Side-chain replacements in a minibinder for an Aquificales DUF2442 protein

The starting design is a 78-residue minibinder that pairs one of its strands with the N-terminal strand of its target, a DUF2442 domain-containing protein from Aquificales.

Target sequence: MIIIEHDDHFEIGFEEFTPQNEINFSIAPLGEDYRILIFDDKQITVPYQFIKELYKKPLIKLFTYVKLEENGMIVGHPIADIEVDRNAVWKVL

Starting design: MGLVLLELRVGNHKIYVPVDLEGAKSDEEIKRRIEEQLRYDYKIKDVIVKDIKRDGNIYRMFVFMGGKIYDASFEDLQ

Modelled complex:
């Protein structure tokens, strides 16, 4: 999986991700130092500092990819746009 | 060190690759773990990390991958 930073959003990509329905997004704690971004059955663990950056650019463009380009470019298919709301996306674990 | 986001600078874009550096105690170990993660994610065997340099809590390096050289860095938050 990968994260791409843009000026006004993040792209997050998972290999071979084919969601059946509307994606449920949540953020779960992992100790004090980490957070888990959850997109149905796909997840990525990030340092908690990334959550601060995510709230500054609270749009995730989710995509799936089959491979990364040799030049470091990422080619994939869009899945969903997810708006991150600090008040709406927390789930208690 | 724990889990870090390795930033790759590709043209005008920043790409972050999560790398598990838990327990890494040397530049050689950091190099090996980054190379293994990039080989897995990019499905390319020819990945070389060189010239790891520390500036405070930021580690800067070069990544040779796919016949090109990329500036890379991560922040150690621990």
């Amino acid at each position: 999986m990968i994260i791409i930073e843009h000026d006004d959003h993040f792209e997050i990509g998972f290999e071979e991700f084919t969601p059946q329905n509307e994606i449920n997004f949540s953020i779960a704690p992992l100790g004090e130092d980490y957070r888990i971004l959850i997109f149905d059955d796909k997840q990525i663990t990030v340092p908690y500092q990334f959550i601060k950056e995510l709230y500054k650019k609270p749009l995730i463009k989710l995509f799936t990819y089959v491979k990364l380009e040799e030049n470091g470019m990422i080619v994939g298919h869009p899945i969903a746009d997810i708006e991150v709301d600090r008040n709406a996306v927390w789930k208690v674990l | 060190m724990g889990l870090v986001l390795l930033e790759l600078r590709v043209g005008n874009h920043k790409i972050y690759v999560p790398v598990d550096l838990e327990g890494a105690k040397s530049d050689e170990e950091i190099k090996r773990r980054i190379e293994e993660q990039l080989r897995y994610d990019y499905k390319i065997k020819d990945v070389i990390v060189k010239d790891i340099k520390r500036d405070g809590n930021i580690y800067r390096m070069f990544v040779f991958m796919g016949g090109k050289i990329y500036d890379a860095s991560f922040e150690d938050l621990q």

Nothing here is measured: all structures and effects on binding are computational predictions. On the binder's second strand, K14 and Y16 make backbone hydrogen bonds with target E5 and I3, respectively. On its first strand, L3 rests against target Y34 and T45, and L5 against target P47 and F50. Each mutant is built from and compared with the current lead, initially this design.

1. What happens when L3N and Y16L change the binder's first and second strands together? The mutant ranks worse. In the current lead, L3 lies against target Y34 and T45, while Y16 touches target I3 and hydrogen-bonds to target E5. The mutant has no reliable modelled placement, and the effects of its two replacements cannot be separated here.

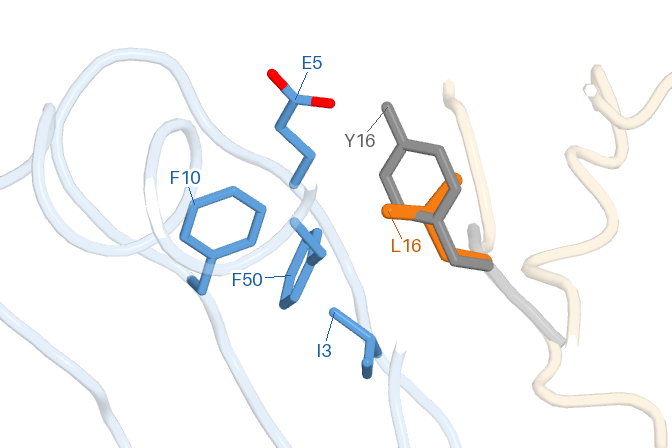
Binder Y16L beside target I3, E5, F10 and F50, with the old side chain gray, the new one orange and target residues blue. Dashes in these pictures mark polar contacts in a single prediction; the text counts only contacts that most of the models share.

2. Does M1L, at the binder's N-terminus, make a difference? The ranking is essentially unchanged, and the starting design stays. A few contacts shift elsewhere, but neither methionine nor leucine touches the target steadily, which probably explains the tolerance.

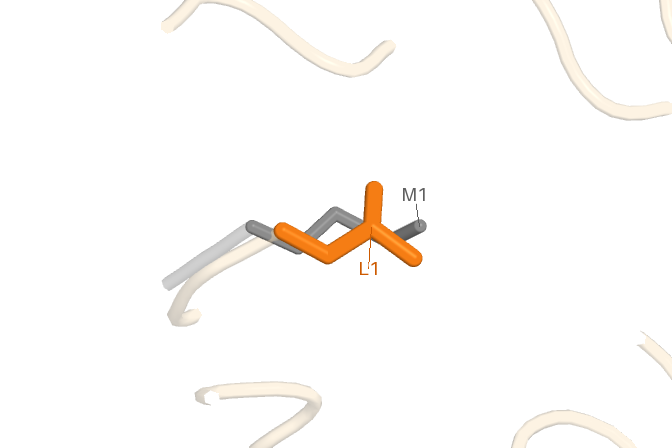
Binder M1L, with no target residue near enough to be drawn.

3. How does L5S, on the binder's first strand, fare? It is predicted to weaken binding greatly. Leucine sits against target P47 and F50, and with serine the binder finds no dependable position. A short, polar side chain is probably a poor partner for these two nonpolar rings.

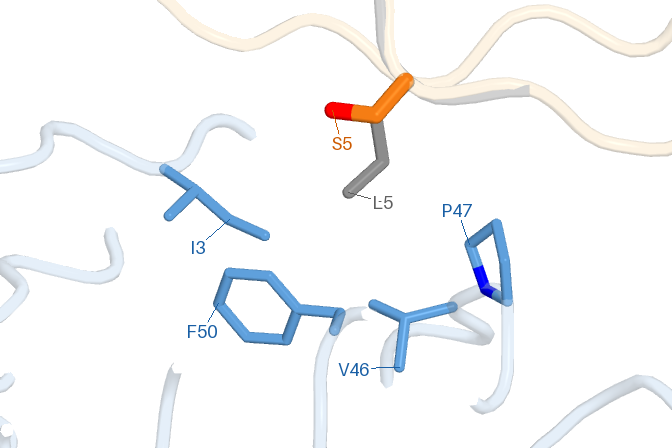
Binder L5S, overlaid on the earlier pose, near target I3, V46, P47 and F50.

4. What about K14F with I15K, neighbours on the binder's second strand? Together they rank far worse. In the current lead, K14 pairs with target E5 and I15 leans on target I4; the mutant's placement is uncertain. Putting a charge beside nonpolar I4 may be costly, as may removing one beside acidic E5, but neither replacement is tested alone.

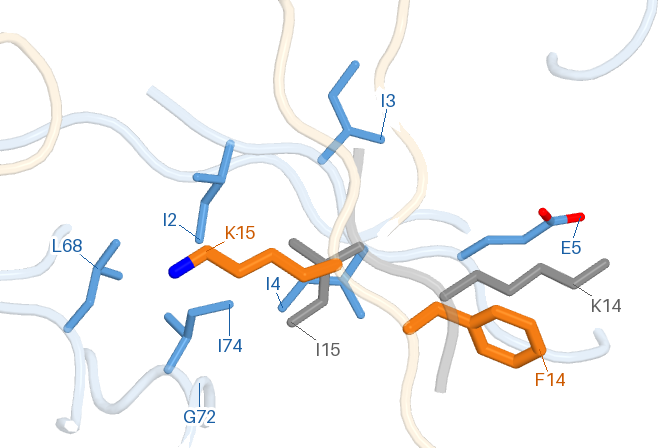
Binder K14F and I15K, overlaid on the earlier pose, near target I2, I4, E5 and L68.

5. Does V4T, on the binder's first strand, matter? Yes, predicted binding weakens. Valine only grazes target P47, yet the similarly sized threonine leaves the complex without a trustworthy model. So slight a contact does not explain the result.

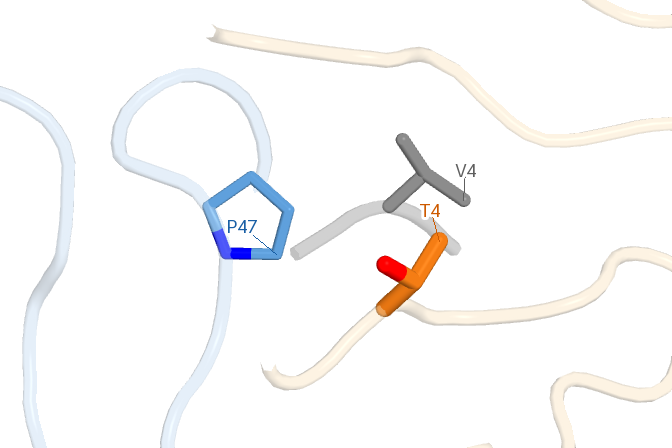
Binder V4T next to target P47.

6. What follows from G2S and L3N, where the binder's first strand begins? This mutant ranks worse. G2 merely brushes target Y34, whereas L3 hydrogen-bonds to it through the backbone and lies against both it and target T45. No clear bound arrangement emerges afterwards. Both mutants containing L3N lose ground, suggesting that leucine's nonpolar bulk matters, though neither isolates it.

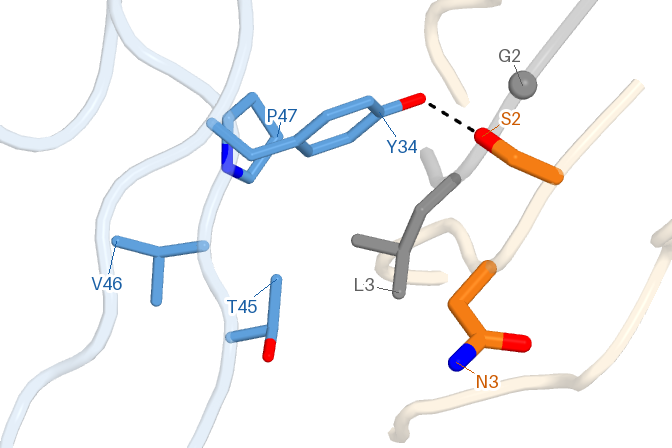
Binder L3N and G2S near target Y34, T45, V46 and P47.

7. How does Y16L do alongside L77M, near the binder's C-terminus? The pair is predicted to strengthen binding and becomes the current lead. L16 keeps the backbone bond and packing with target I3, and exchanges tyrosine's contacts with target E5 for one with target F50, a plausible match for a nonpolar side chain. M77 touches target Q49 just as leucine does. Elsewhere, binder H13 takes over from I15 against target I4, and binder K43 loses its salt bridge to target E15. This mutant alone cannot assign the credit.

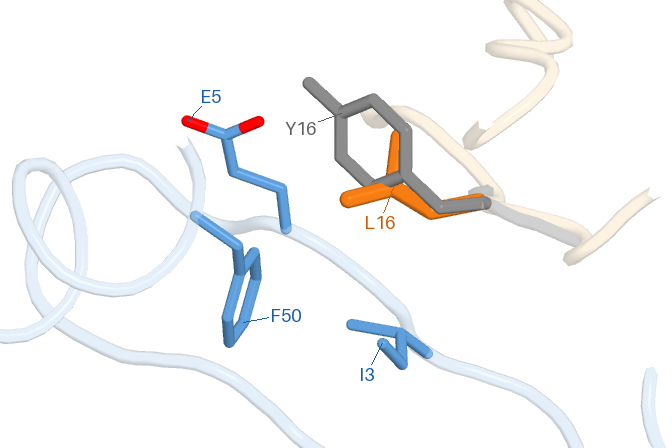
Binder Y16L with target I3, E5 and F50.

8. What does L16Q do on the binder's pairing strand? It ranks far worse. Leucine's side chain meets target I3 and F50, whereas the glutamine mutant cannot be placed with confidence. A polar amide probably gives up water for little return against that nonpolar surface.

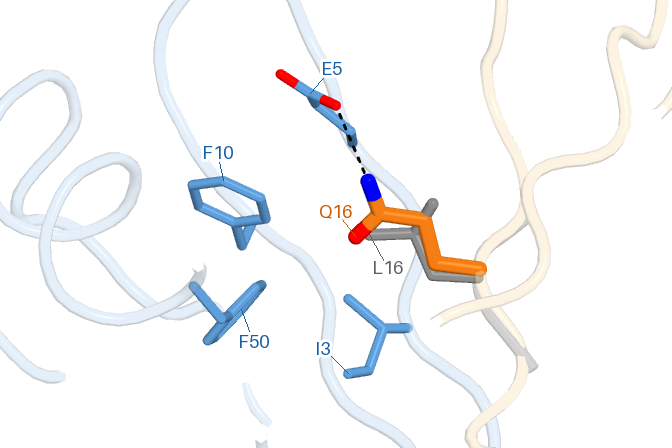
Binder L16Q near target I3, E5, F10 and F50.

9. And L5F, which puts an aromatic ring on the binder's first strand? Predicted binding weakens sharply. Leucine fits against target P47 and F50, but phenylalanine yields no settled complex. Since serine also fares badly here, the site seems to select for size and shape as well as nonpolar character.

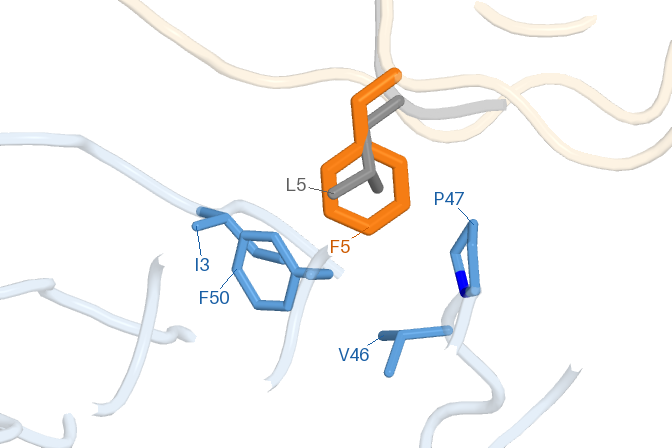
Binder L5F beside target I3, V46, P47 and F50.

10. What comes of combining L5S and L16R in the binder? The combination ranks far worse. The two leucines cover target I3, P47 and F50 between them, and no reliable pose remains once they turn polar and charged. L5S is very damaging by itself in the starting design, so arginine's share is unknown.

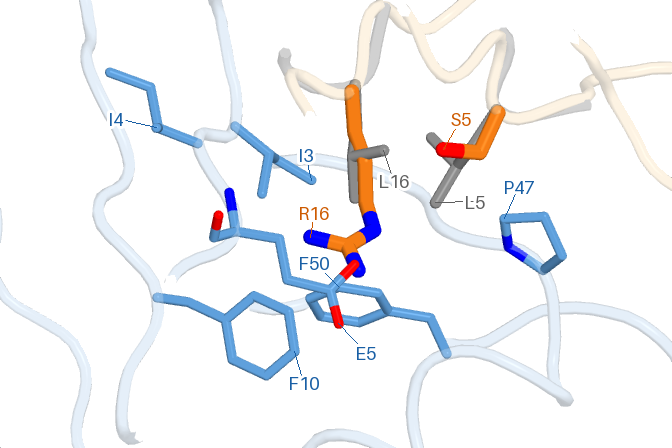
Binder L16R and L5S, overlaid on the earlier pose, near target I3, E5, P47 and F50.

11. How does the binder respond to Q78Y at its C-terminus? Binding is predicted to weaken. Glutamine hydrogen-bonds to target Y34, while tyrosine makes no lasting contact with the target. The likely cost is a polar interaction lost with nothing gained from the ring.

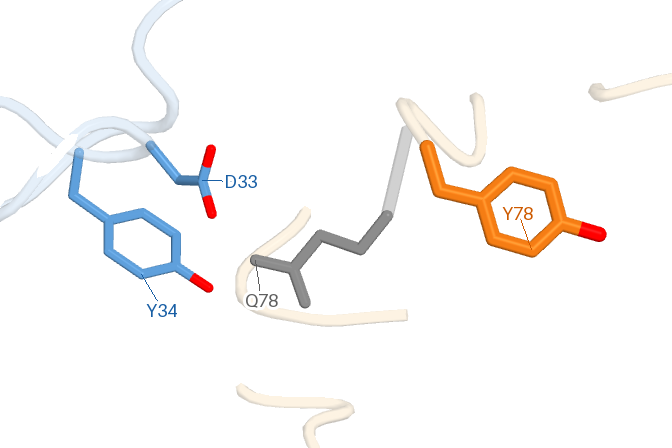
Binder Q78Y near target D33 and Y34.

12. What is the effect of H13R on the binder's second strand? It ranks better and joins the current lead. Histidine rests on target I4, whereas arginine lightly skims target I4, G72, M73 and I74. A long, flexible side chain may follow this surface more easily, but such faint contacts, with no salt bridge, leave the gain largely unexplained.

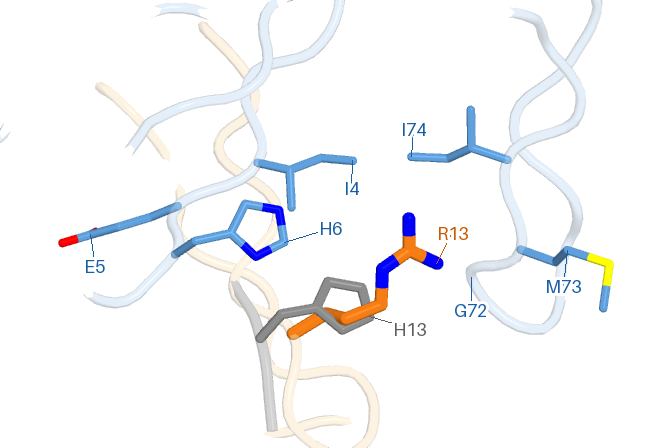
Binder H13R among target I4, E5, H6, G72, M73 and I74.

13. What if the same binder strand takes K14Y and L16P? A large loss of binding is predicted. K14 and L16 supply backbone bonds to target E5 and I3, and the mutant has no convincing placement. Proline lacks a backbone NH and suits strands poorly, so it may break the pairing, although K14Y could contribute too.

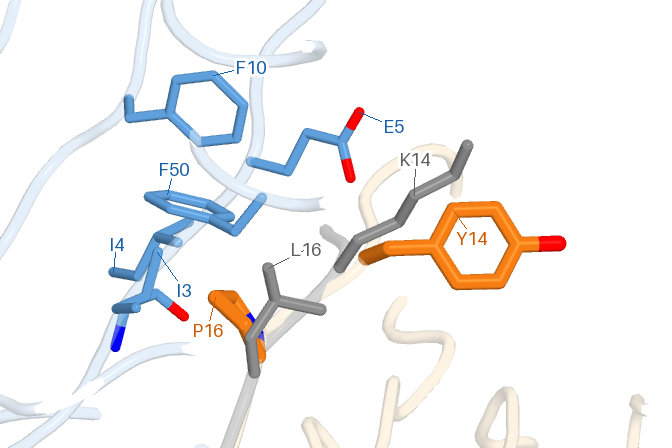
Binder L16P and K14Y, overlaid on the earlier pose, near target I3, I4, E5 and F50.

14. Does M77L, restoring the binder's original residue, change anything? The mutant ranks about level, so M77 is retained. Both side chains touch target Q49, and leucine also reaches target P47. Their equivalence here suggests that Y16L supplies the gain in mutant 7.

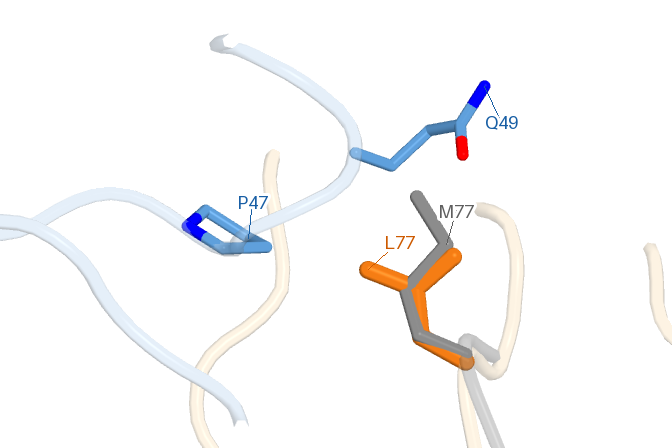
Binder M77L beside target P47 and Q49.

15. How do M1L at the binder's N-terminus and V17L on its second strand perform together? They are predicted to strengthen binding greatly, and both enter the current lead. V17 has no steady target contact, but the longer leucine reaches target I2 and L68, and neighbouring binder P18 regains contact with target I44. Binder L1 still makes no steady contact, and M1L alone is neutral in mutant 2, so the new nonpolar packing at position 17 is the likely cause.

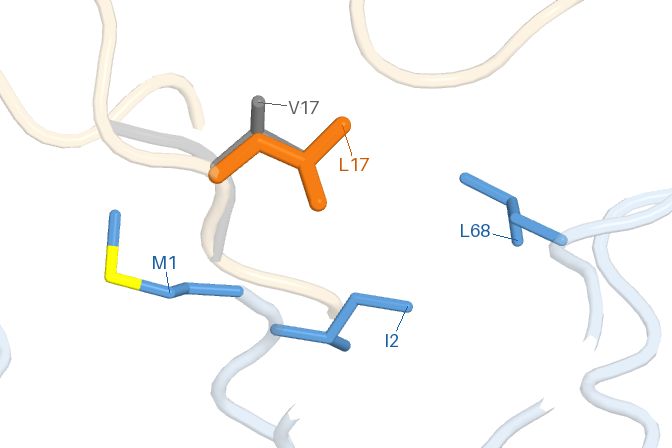
Binder V17L with target M1, I2 and L68.

16. Where does the binder stand with L17W on that strand and I44K in a loop? It ranks far worse. Tryptophan still meets target I2 and L68, and lysine keeps isoleucine's contact with target E70 while adding a salt bridge. However, binder Y42 loses its hydrogen bond to the backbone of target M1, and binder V10 shifts from target G72 to N71. The bulky ring may push the interface out of place, but either replacement could be responsible.

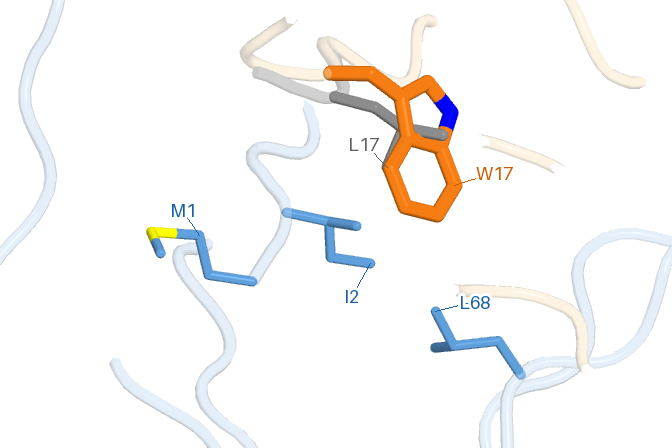
Binder L17W with target M1, I2 and L68.

17. What does R13F bring to the binder's second strand? It brings weaker predicted binding. Arginine's glancing contacts with target I4, G72 and I74 give way to a ring lying against target H6. This position may prefer a flexible or polar side chain, though the contacts do not settle why.

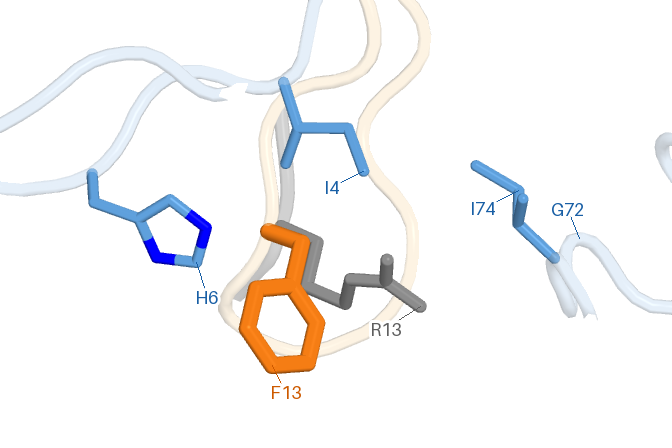
Binder R13F near target I4, H6, G72 and I74.

18. How do L16I on the pairing strand and M77R near the C-terminus affect the binder? The mutant ranks worse. Isoleucine keeps the backbone bond and packing with target I3, and arginine stays against target Q49. Binder K14 gains a salt bridge to target E5, while binder L5 loses touch with target I3. Isoleucine's branching near the backbone may disturb neighbouring packing, but the new charge at position 77 cannot be ruled out.

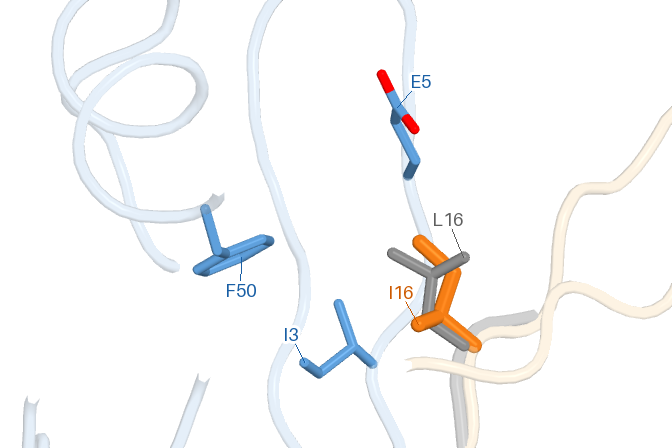
Binder L16I beside target I3, E5 and F50.

19. What happens with M65F, on the binder's fifth strand? It is predicted to weaken binding. Both side chains touch target E70, but with phenylalanine, binder L17 parts from target L68 and binder I44 from target E70. The rigid ring plausibly displaces packing that flexible methionine allows.

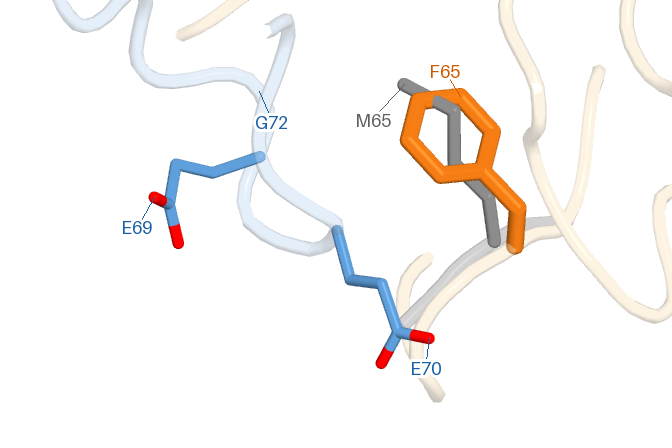
Binder M65F near target E69, E70 and G72.

The best design overall is mutant 15, which carries M1L, H13R, Y16L, V17L and L77M. It ranks far better than the starting design, and its interface is predicted with confidence.

Final design: LGLVLLELRVGNRKILLPVDLEGAKSDEEIKRRIEEQLRYDYKIKDVIVKDIKRDGNIYRMFVFMGGKIYDASFEDMQ

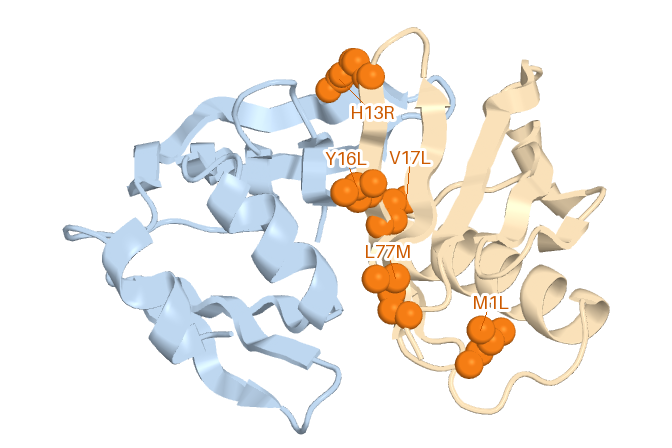
The whole final complex, with the target pale blue, the binder pale orange and side chains that differ from the start as orange spheres.

What, then, does this target want from a binder? The predictions favor a strand paired through the backbone, from binder positions 14 and 16 to target E5 and I3, surrounded by medium-sized nonpolar side chains. Leucine is the preferred residue among those tried at binder position 3 (against target Y34 and T45), position 5 (target I3, P47 and F50), position 16 (target I3) and position 17 (target I2 and L68). At the edges, they favor arginine at binder position 13, methionine at 65 and glutamine at 78, while positions 1 and 77 accept leucine or methionine.

The predictions disfavor polar replacements at binder positions 4, 5 and 16, phenylalanine at 5, 13 and 65, and tyrosine at 78. Asparagine at 3, aromatic rings at 14, lysine at 15, proline or isoleucine at 16 and tryptophan at 17 are also suspect, though each appears only in double mutants. Mutants 16 and 18 gain salt bridges yet rank lower, so a close nonpolar fit seems to count for more here than added charge pairs.